A minibinder against a Bilophila wadsworthia GGDEF domain-containing protein

Target sequence: MAHRDLKRRAEHDGLTGLLTRNALVRRLKPVLAGERAFFLGIMDIDDFRGINDTFGHSAGDVVLRRMGAVLQEQLGDADMASRIGGDEFVFVMPGIVGKESAESLLPRICAASFTHEDVPCPISVSIGFAAFPNDGAAFEVLHKEAGKALYHAKRQGKRQCAFYGELPEHCPAP

Starting binder, 64 residues: MKKWKVYRAQTEDGIKYKPVGPQLYAALLILMPAGNAPKGTKLVAENLTEEEAKEKAEELNKEQ

Predicted starting complex, target first:
């Protein structure tokens, strides 16, 4: 096995081909040290457990591969994406500071997810966003805050985005 | 909304009937072209509400 192949396996998720968590964090370090604002998003496939329970785990893996490919296709060259959990995807969009630009990702992912031209049946996802630097300056803080926004989006009916800075109960930092 | 269906599928524990809403149907549409739908997957009922699909699936599973 060539060294280049081993390095790619260390940096990429074997199921989806997206970055591993550690690879994302390493690539994010210089972005966090810079002045360019960005959004960190966490995307979750709605009712993924139901997909596995109904069609089996092999079927769930096919759906994960498809959603990873769709996410990668909808992100730009400067953007980064990682699968860090079973069905949890994290992505970073450097230089995107407008809420509307970040929000537009969800309908694009949903529209691109189905394989049949004549049947508009997009798979449903939810996304939570946190903004660097306004919501925090460290990956772990932004990830936690995006997770809170994601939870809110799911409670509000799923298939939507939420932003940490707009949550009704967010508190000032100590 | 009457977008729910009931599917019959073979599982390790025998034949099961499952309520399938829009999300699970979307997943099935991803699975079918790649040949990854569970073997024997078959539409049994459609044009149901969520409650009707759950009740129908329970009824069919009890009849086994």

The site on this GGDEF domain-containing protein was largely hydrophobic. Target Ile51, Thr54, Phe55, Ala59 and Val62 formed a helical surface, bordered by loops carrying Asp46 and the stretch from Cys121 to Ser124. The binder laid its first helix across this site, with a strand and a loop alongside.

All structures were computed, as was every judgment of whether a swap strengthened, weakened or preserved binding; nothing was measured. Each variant was built on and compared with the template, meaning the best design up to that point.

1. The verdict on Lys18 to Arg, Pro22 to Asp and Leu31 to Phe, made together, was poorer predicted binding. In the template, Lys18 lay against target Thr54, Pro22 grazed target Cys121, and Leu31 sat among target Phe55, Ala59 and Val62. The variant could not be placed reliably on the target, and the loss could not be assigned to any one swap.

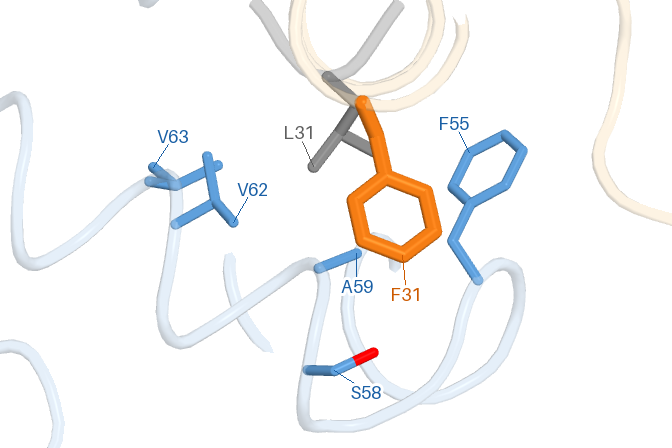
Binder Leu31 to Phe is shown near target Phe55, Ala59 and Val62, with the old side chain gray, the new one orange and target residues blue. Each close-up shows one of several predicted models, with close polar atoms joined by dashes; only those that persist from model to model count as bonds in the text.

2. The affinity predicted for Gln23 to Asp, Leu24 to Asp and Leu31 to Pro trailed that of the template. Gln23 had hydrogen-bonded to the backbone of target Asp46 and Ser124, while both leucines had touched target Phe55. No dependable pose emerged. Two new charges beside a hydrophobic surface and a proline within the helix were all plausible liabilities.

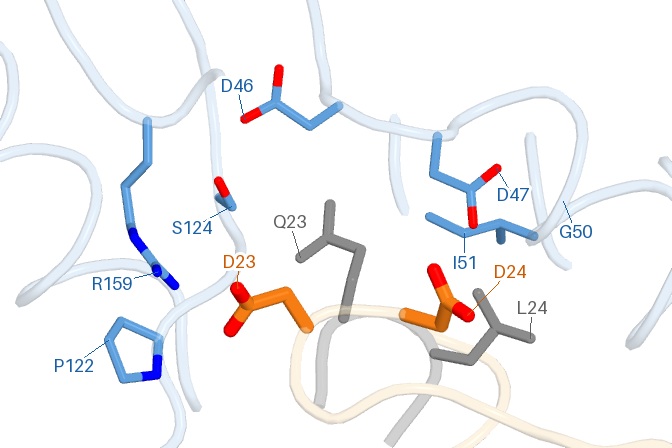
Binder Gln23 to Asp and Leu24 to Asp are laid onto the template's pose near target Asp46, Ile51 and Ser124.

3. When Leu24 to Asp alone was introduced into the template, modelled binding was weakened. The leucine had covered target Ile51, Thr54 and Phe55, and without it the binder's position became uncertain. A carboxylate is costly to strip of water, and this mostly nonpolar patch probably offered little in return.

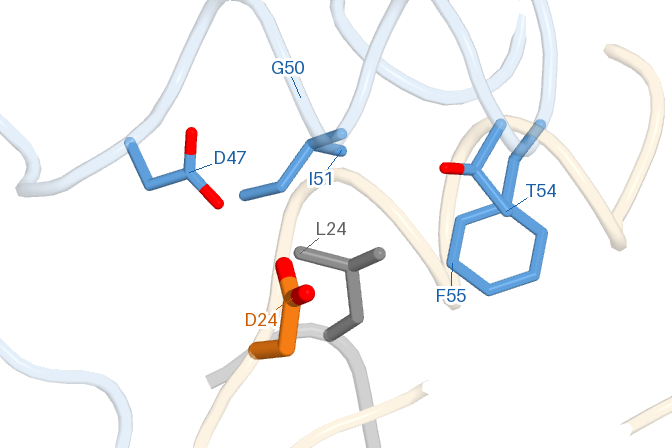
Binder Leu24 to Asp is laid onto the template's pose beside target Ile51, Thr54 and Phe55.

4. For the Leu24 to His variant, the computed affinity declined. No trustworthy arrangement replaced the leucine's contacts with target Ile51, Thr54 and Phe55. Histidine is mostly uncharged, but it is polar and flat, which suggested that this patch needed an aliphatic partner and that avoiding a negative charge was not enough.

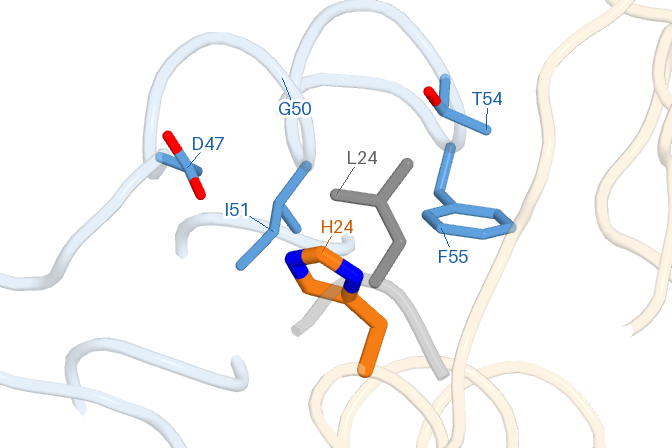
Binder Leu24 to His is shown with target Ile51, Thr54 and Phe55.

5. With Gln23 to Leu, predicted binding got worse. The glutamine had rested against target Ile123 and Ser124 while hydrogen-bonding to the backbone of target Asp46 and Ser124. Leucine has similar bulk but no side-chain amide, so the loss of those bonds may explain why the variant had no well-defined pose.

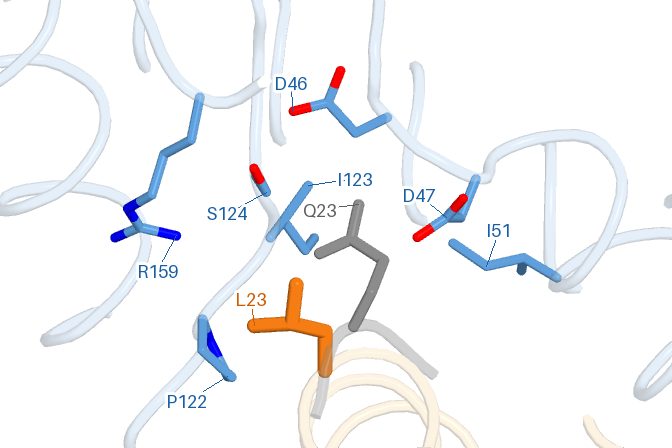
Binder Gln23 to Leu is shown with target Asp46, Ile123 and Ser124.

6. The combined swaps Leu24 to Tyr, Leu29 to His and Asn36 to Phe reduced the expected affinity. Leu24 had met the patch around target Ile51, Leu29 had touched target Val119, and Asn36, in a binder loop, had touched target Val62. The new contacts could not be established. Replacing Leu24 had already been costly alone, but the other swaps may have contributed.

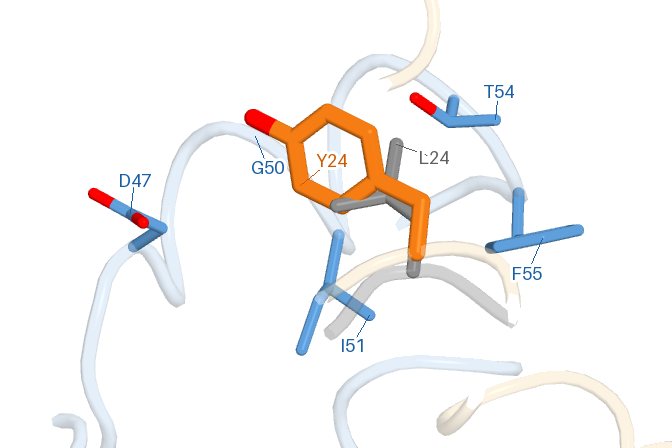
Binder Leu24 to Tyr is shown with target Ile51, Thr54 and Phe55.

7. The verdict on Leu29 to Tyr was poorer predicted binding. The leucine had reached from the binder helix to target Val119, whereas the tyrosine variant gave no convincing complex. A longer, rigid ring with a hydroxyl may have fitted this spot less well. The starting design remained the template.

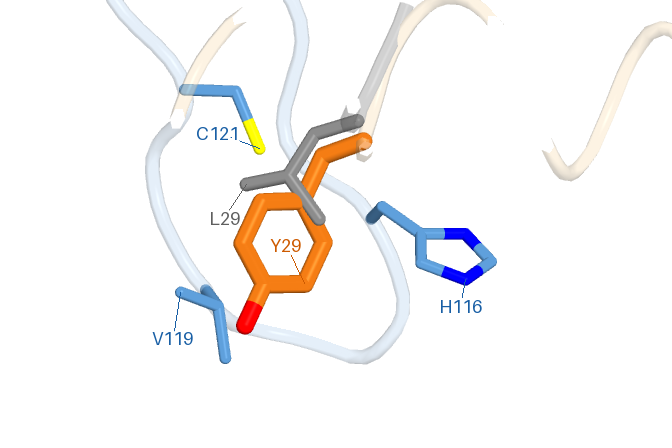
Binder Leu29 to Tyr is shown with target His116, Val119 and Cys121.

8. The affinity predicted for Pro33 to Ala exceeded that of the template. The proline had only brushed target Thr115, and the alanine made no consistent contact, so contacts did not explain the gain. Position 33 lay within the binder helix, and alanine may have steadied it by supplying the backbone NH that proline lacks. Ala33 was carried forward.

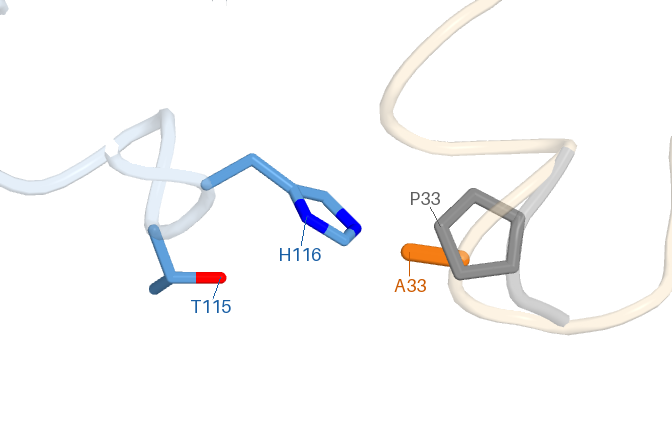
Binder Pro33 to Ala is shown with target Thr115 and His116.

9. When Lys18 to Leu, Leu24 to Phe and Leu31 to Phe were introduced, modelled binding was greatly weakened. In the new template, Lys18 hydrogen-bonded to the backbone of target Thr54, and the two leucines both lay against target Phe55. The variant had no reliable placement. All three replacements were hydrophobic, so nonpolar character alone appeared insufficient, although the responsible swap was not isolated.

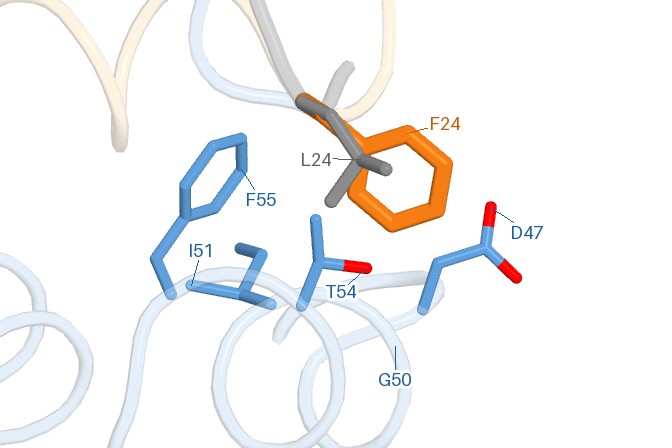
Binder Leu24 to Phe is shown with target Ile51, Thr54 and Phe55.

10. For the Ala27 to Ile variant, the computed affinity declined. From the middle of the helix, alanine had touched target Ile51, and isoleucine also reached target Phe55, Val63 and Ile123. Elsewhere, however, binder Lys18 lost its hydrogen bond to target Thr54, binder Leu24 parted from the same threonine, and binder Gln23 left target Ile123. The larger, branched side chain seemed to act as a wedge, gaining contacts at its neighbours' expense.

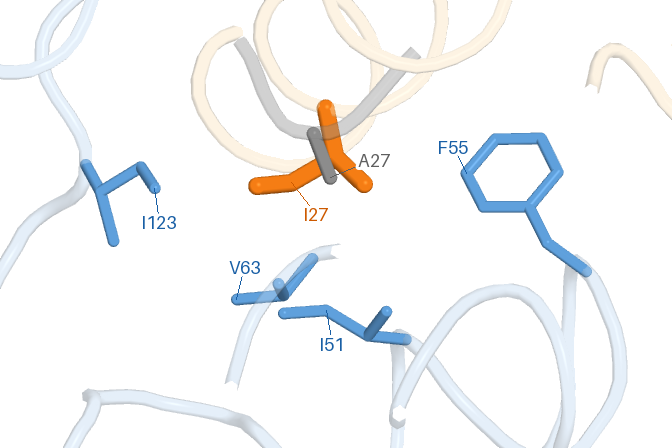
Binder Ala27 to Ile is shown with target Ile51, Phe55, Val63 and Ile123.

11. With Tyr25 to Asn, Leu28 to Tyr and Ala34 to Leu, predicted binding got much worse. Leu28 had leaned on target Phe55, while Tyr25 and Ala34 had only skimmed target Cys121 and Val62, respectively. No credible pose was obtained. Disturbed packing at target Phe55 was one possible cause, and asparagine's low helix propensity another.

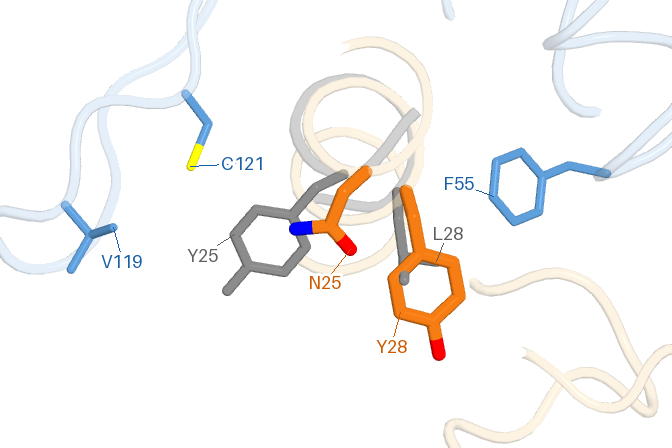
Binder Leu28 to Tyr and Tyr25 to Asn are shown with target Phe55, Val119 and Cys121.

12. The Lys18 to Met swap enhanced the expected affinity. From the binder's second strand, lysine had hydrogen-bonded to the backbone of target Thr54, and methionine instead nestled against that residue. A flexible, uncharged side chain may have suited the rim of the hydrophobic patch because it costs less to remove from water. Met18 joined Ala33 in the template.

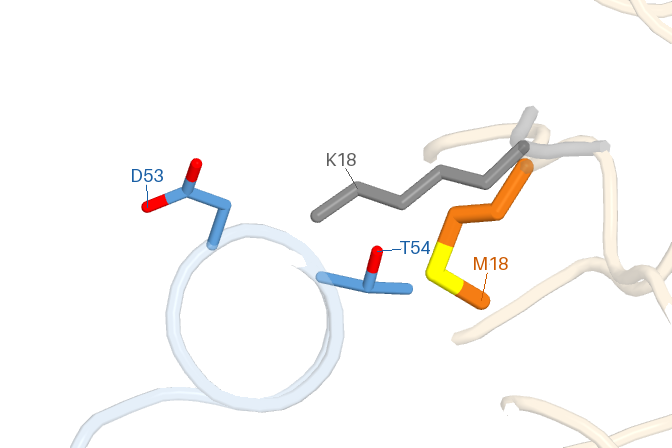
Binder Lys18 to Met is shown with target Asp53 and Thr54.

13. The verdict on Asn36 to Glu was that predicted binding was about the same. Both side chains lay against target Val62, and the added charge gained no partner. This loop position was probably exposed enough to keep a carboxylate hydrated. The template retained Asn36.

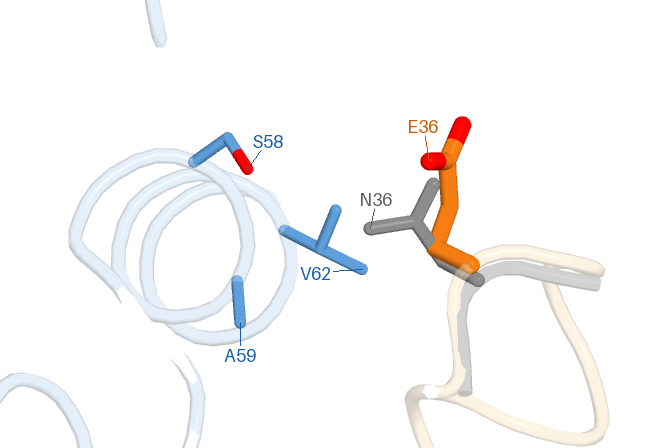
Binder Asn36 to Glu is shown with target Ser58, Ala59 and Val62.

14. The affinity predicted for Lys16 to Val, Gln23 to Asp and Leu24 to Asp fell far below that of the template. Lys16, on the second strand, had made only glancing contact with target Asp53. Gln23 had supplied hydrogen bonds to the target backbone, and Leu24 had covered target Ile51, Thr54 and Phe55. The binding mode became uncertain, as it had with Asp24 alone, though each swap's share was unknown.

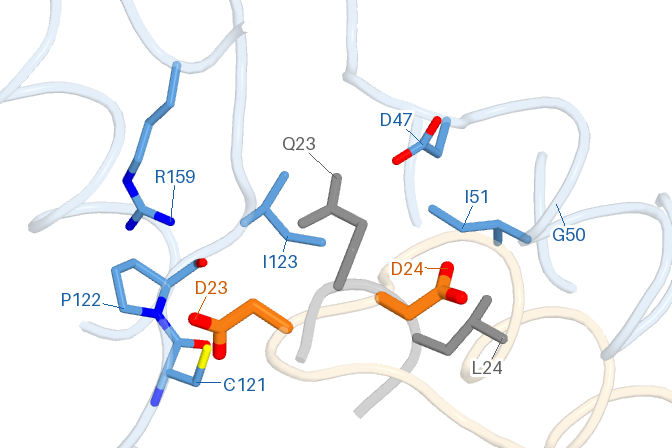
Binder Gln23 to Asp and Leu24 to Asp are laid onto the template's pose near target Asp47, Ile51 and Ile123.

15. When Asn36 to Val was introduced, modelled binding was left essentially unchanged. Valine touched target Val62 just as asparagine and glutamate had, suggesting that this contact was fairly indifferent to polarity. The swap was not kept.

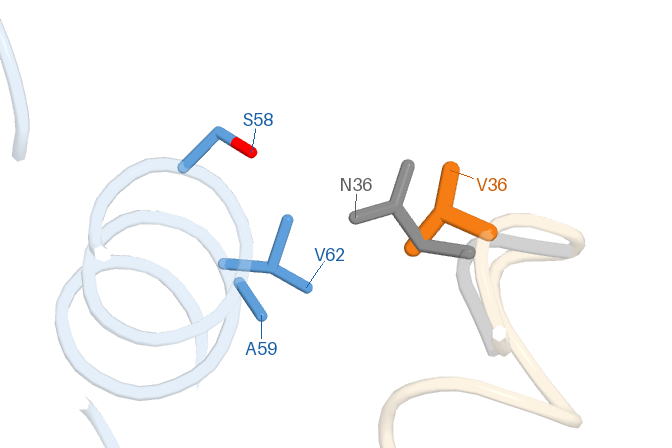
Binder Asn36 to Val is shown with target Ser58, Ala59 and Val62.

16. For the variant combining Ala9 to Met, Leu31 to Trp and Asn36 to Glu, the computed affinity improved. On the first strand, Ala9 had made no lasting contact, whereas Met9 reached target Phe55. Trp31 kept the leucine's contacts with target Phe55, Ala59 and Val62, and also touched and hydrogen-bonded to target Ser58. An indole offers both a broad nonpolar face and an NH donor, which plausibly suited this mixed surface. Glu36 stayed against target Val62 and formed a salt bridge with target Arg65. Meanwhile, target Phe55 gained contact with binder Met18 and lost it with binder Pro38. Glu36 had been neutral alone, and no single swap could be credited. All three were carried forward.

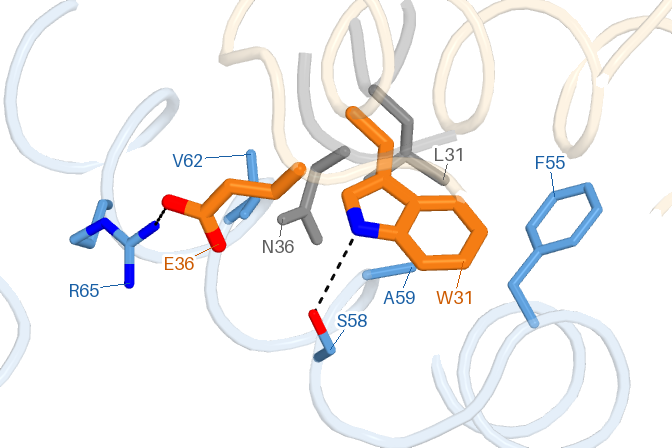
Binder Leu31 to Trp and Asn36 to Glu are shown with target Phe55, Ser58, Val62 and Arg65.

17. With Gln23 to Tyr, predicted binding got much worse. Glutamine's hydrogen bonds to the backbone of target Asp46 and Ser124 disappeared, along with its packing against target Ile123 and Ser124, and tyrosine held no persistent contact. As with leucine, the likely reason was that the replacement could not reproduce the amide's bonding geometry.

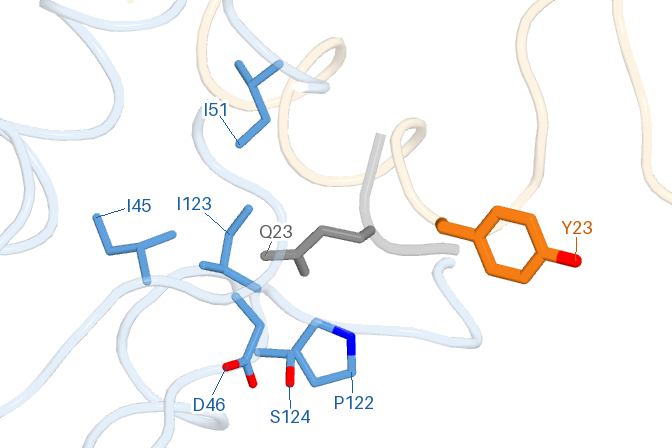
Binder Gln23 to Tyr is shown with target Asp46, Ile123 and Ser124.

The best design was variant 16, which differed from the start by Ala9 to Met, Lys18 to Met, Leu31 to Trp, Pro33 to Ala and Asn36 to Glu. It was predicted to bind far better than the starting design, and its interface was modelled with confidence.

Final sequence: MKKWKVYRMQTEDGIKYMPVGPQLYAALLIWMAAGEAPKGTKLVAENLTEEEAKEKAEELNKEQ

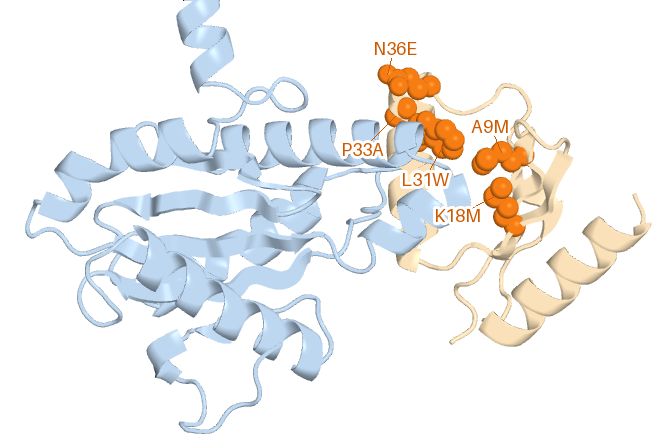
The whole final complex is shown with the target pale blue, the binder pale orange and the side chains that differ from the start as orange spheres.

Against this target, the predictions favored a hydrophobic helix face with a polar anchor. On the binder, that meant Gln23 bonding to the target backbone, an aliphatic Leu24 over target Ile51, Thr54 and Phe55, and a small Ala27 beside target Ile51. In the best model, binder Met9, Met18, Leu28 and Trp31 also gathered around target Phe55, while binder Leu29, Ile30 and Ala33 met target Phe114. Methionine was preferred to lysine at position 18, and alanine to proline at 33. Met9, Trp31 and Glu36 were favored as a group, with the latter two adding polar bonds to target Ser58 and Arg65, although position 36 alone was tolerant. The predictions disfavored losing the amide at 23, polar or charged residues at 24, added bulk at 27 and tyrosine at 29.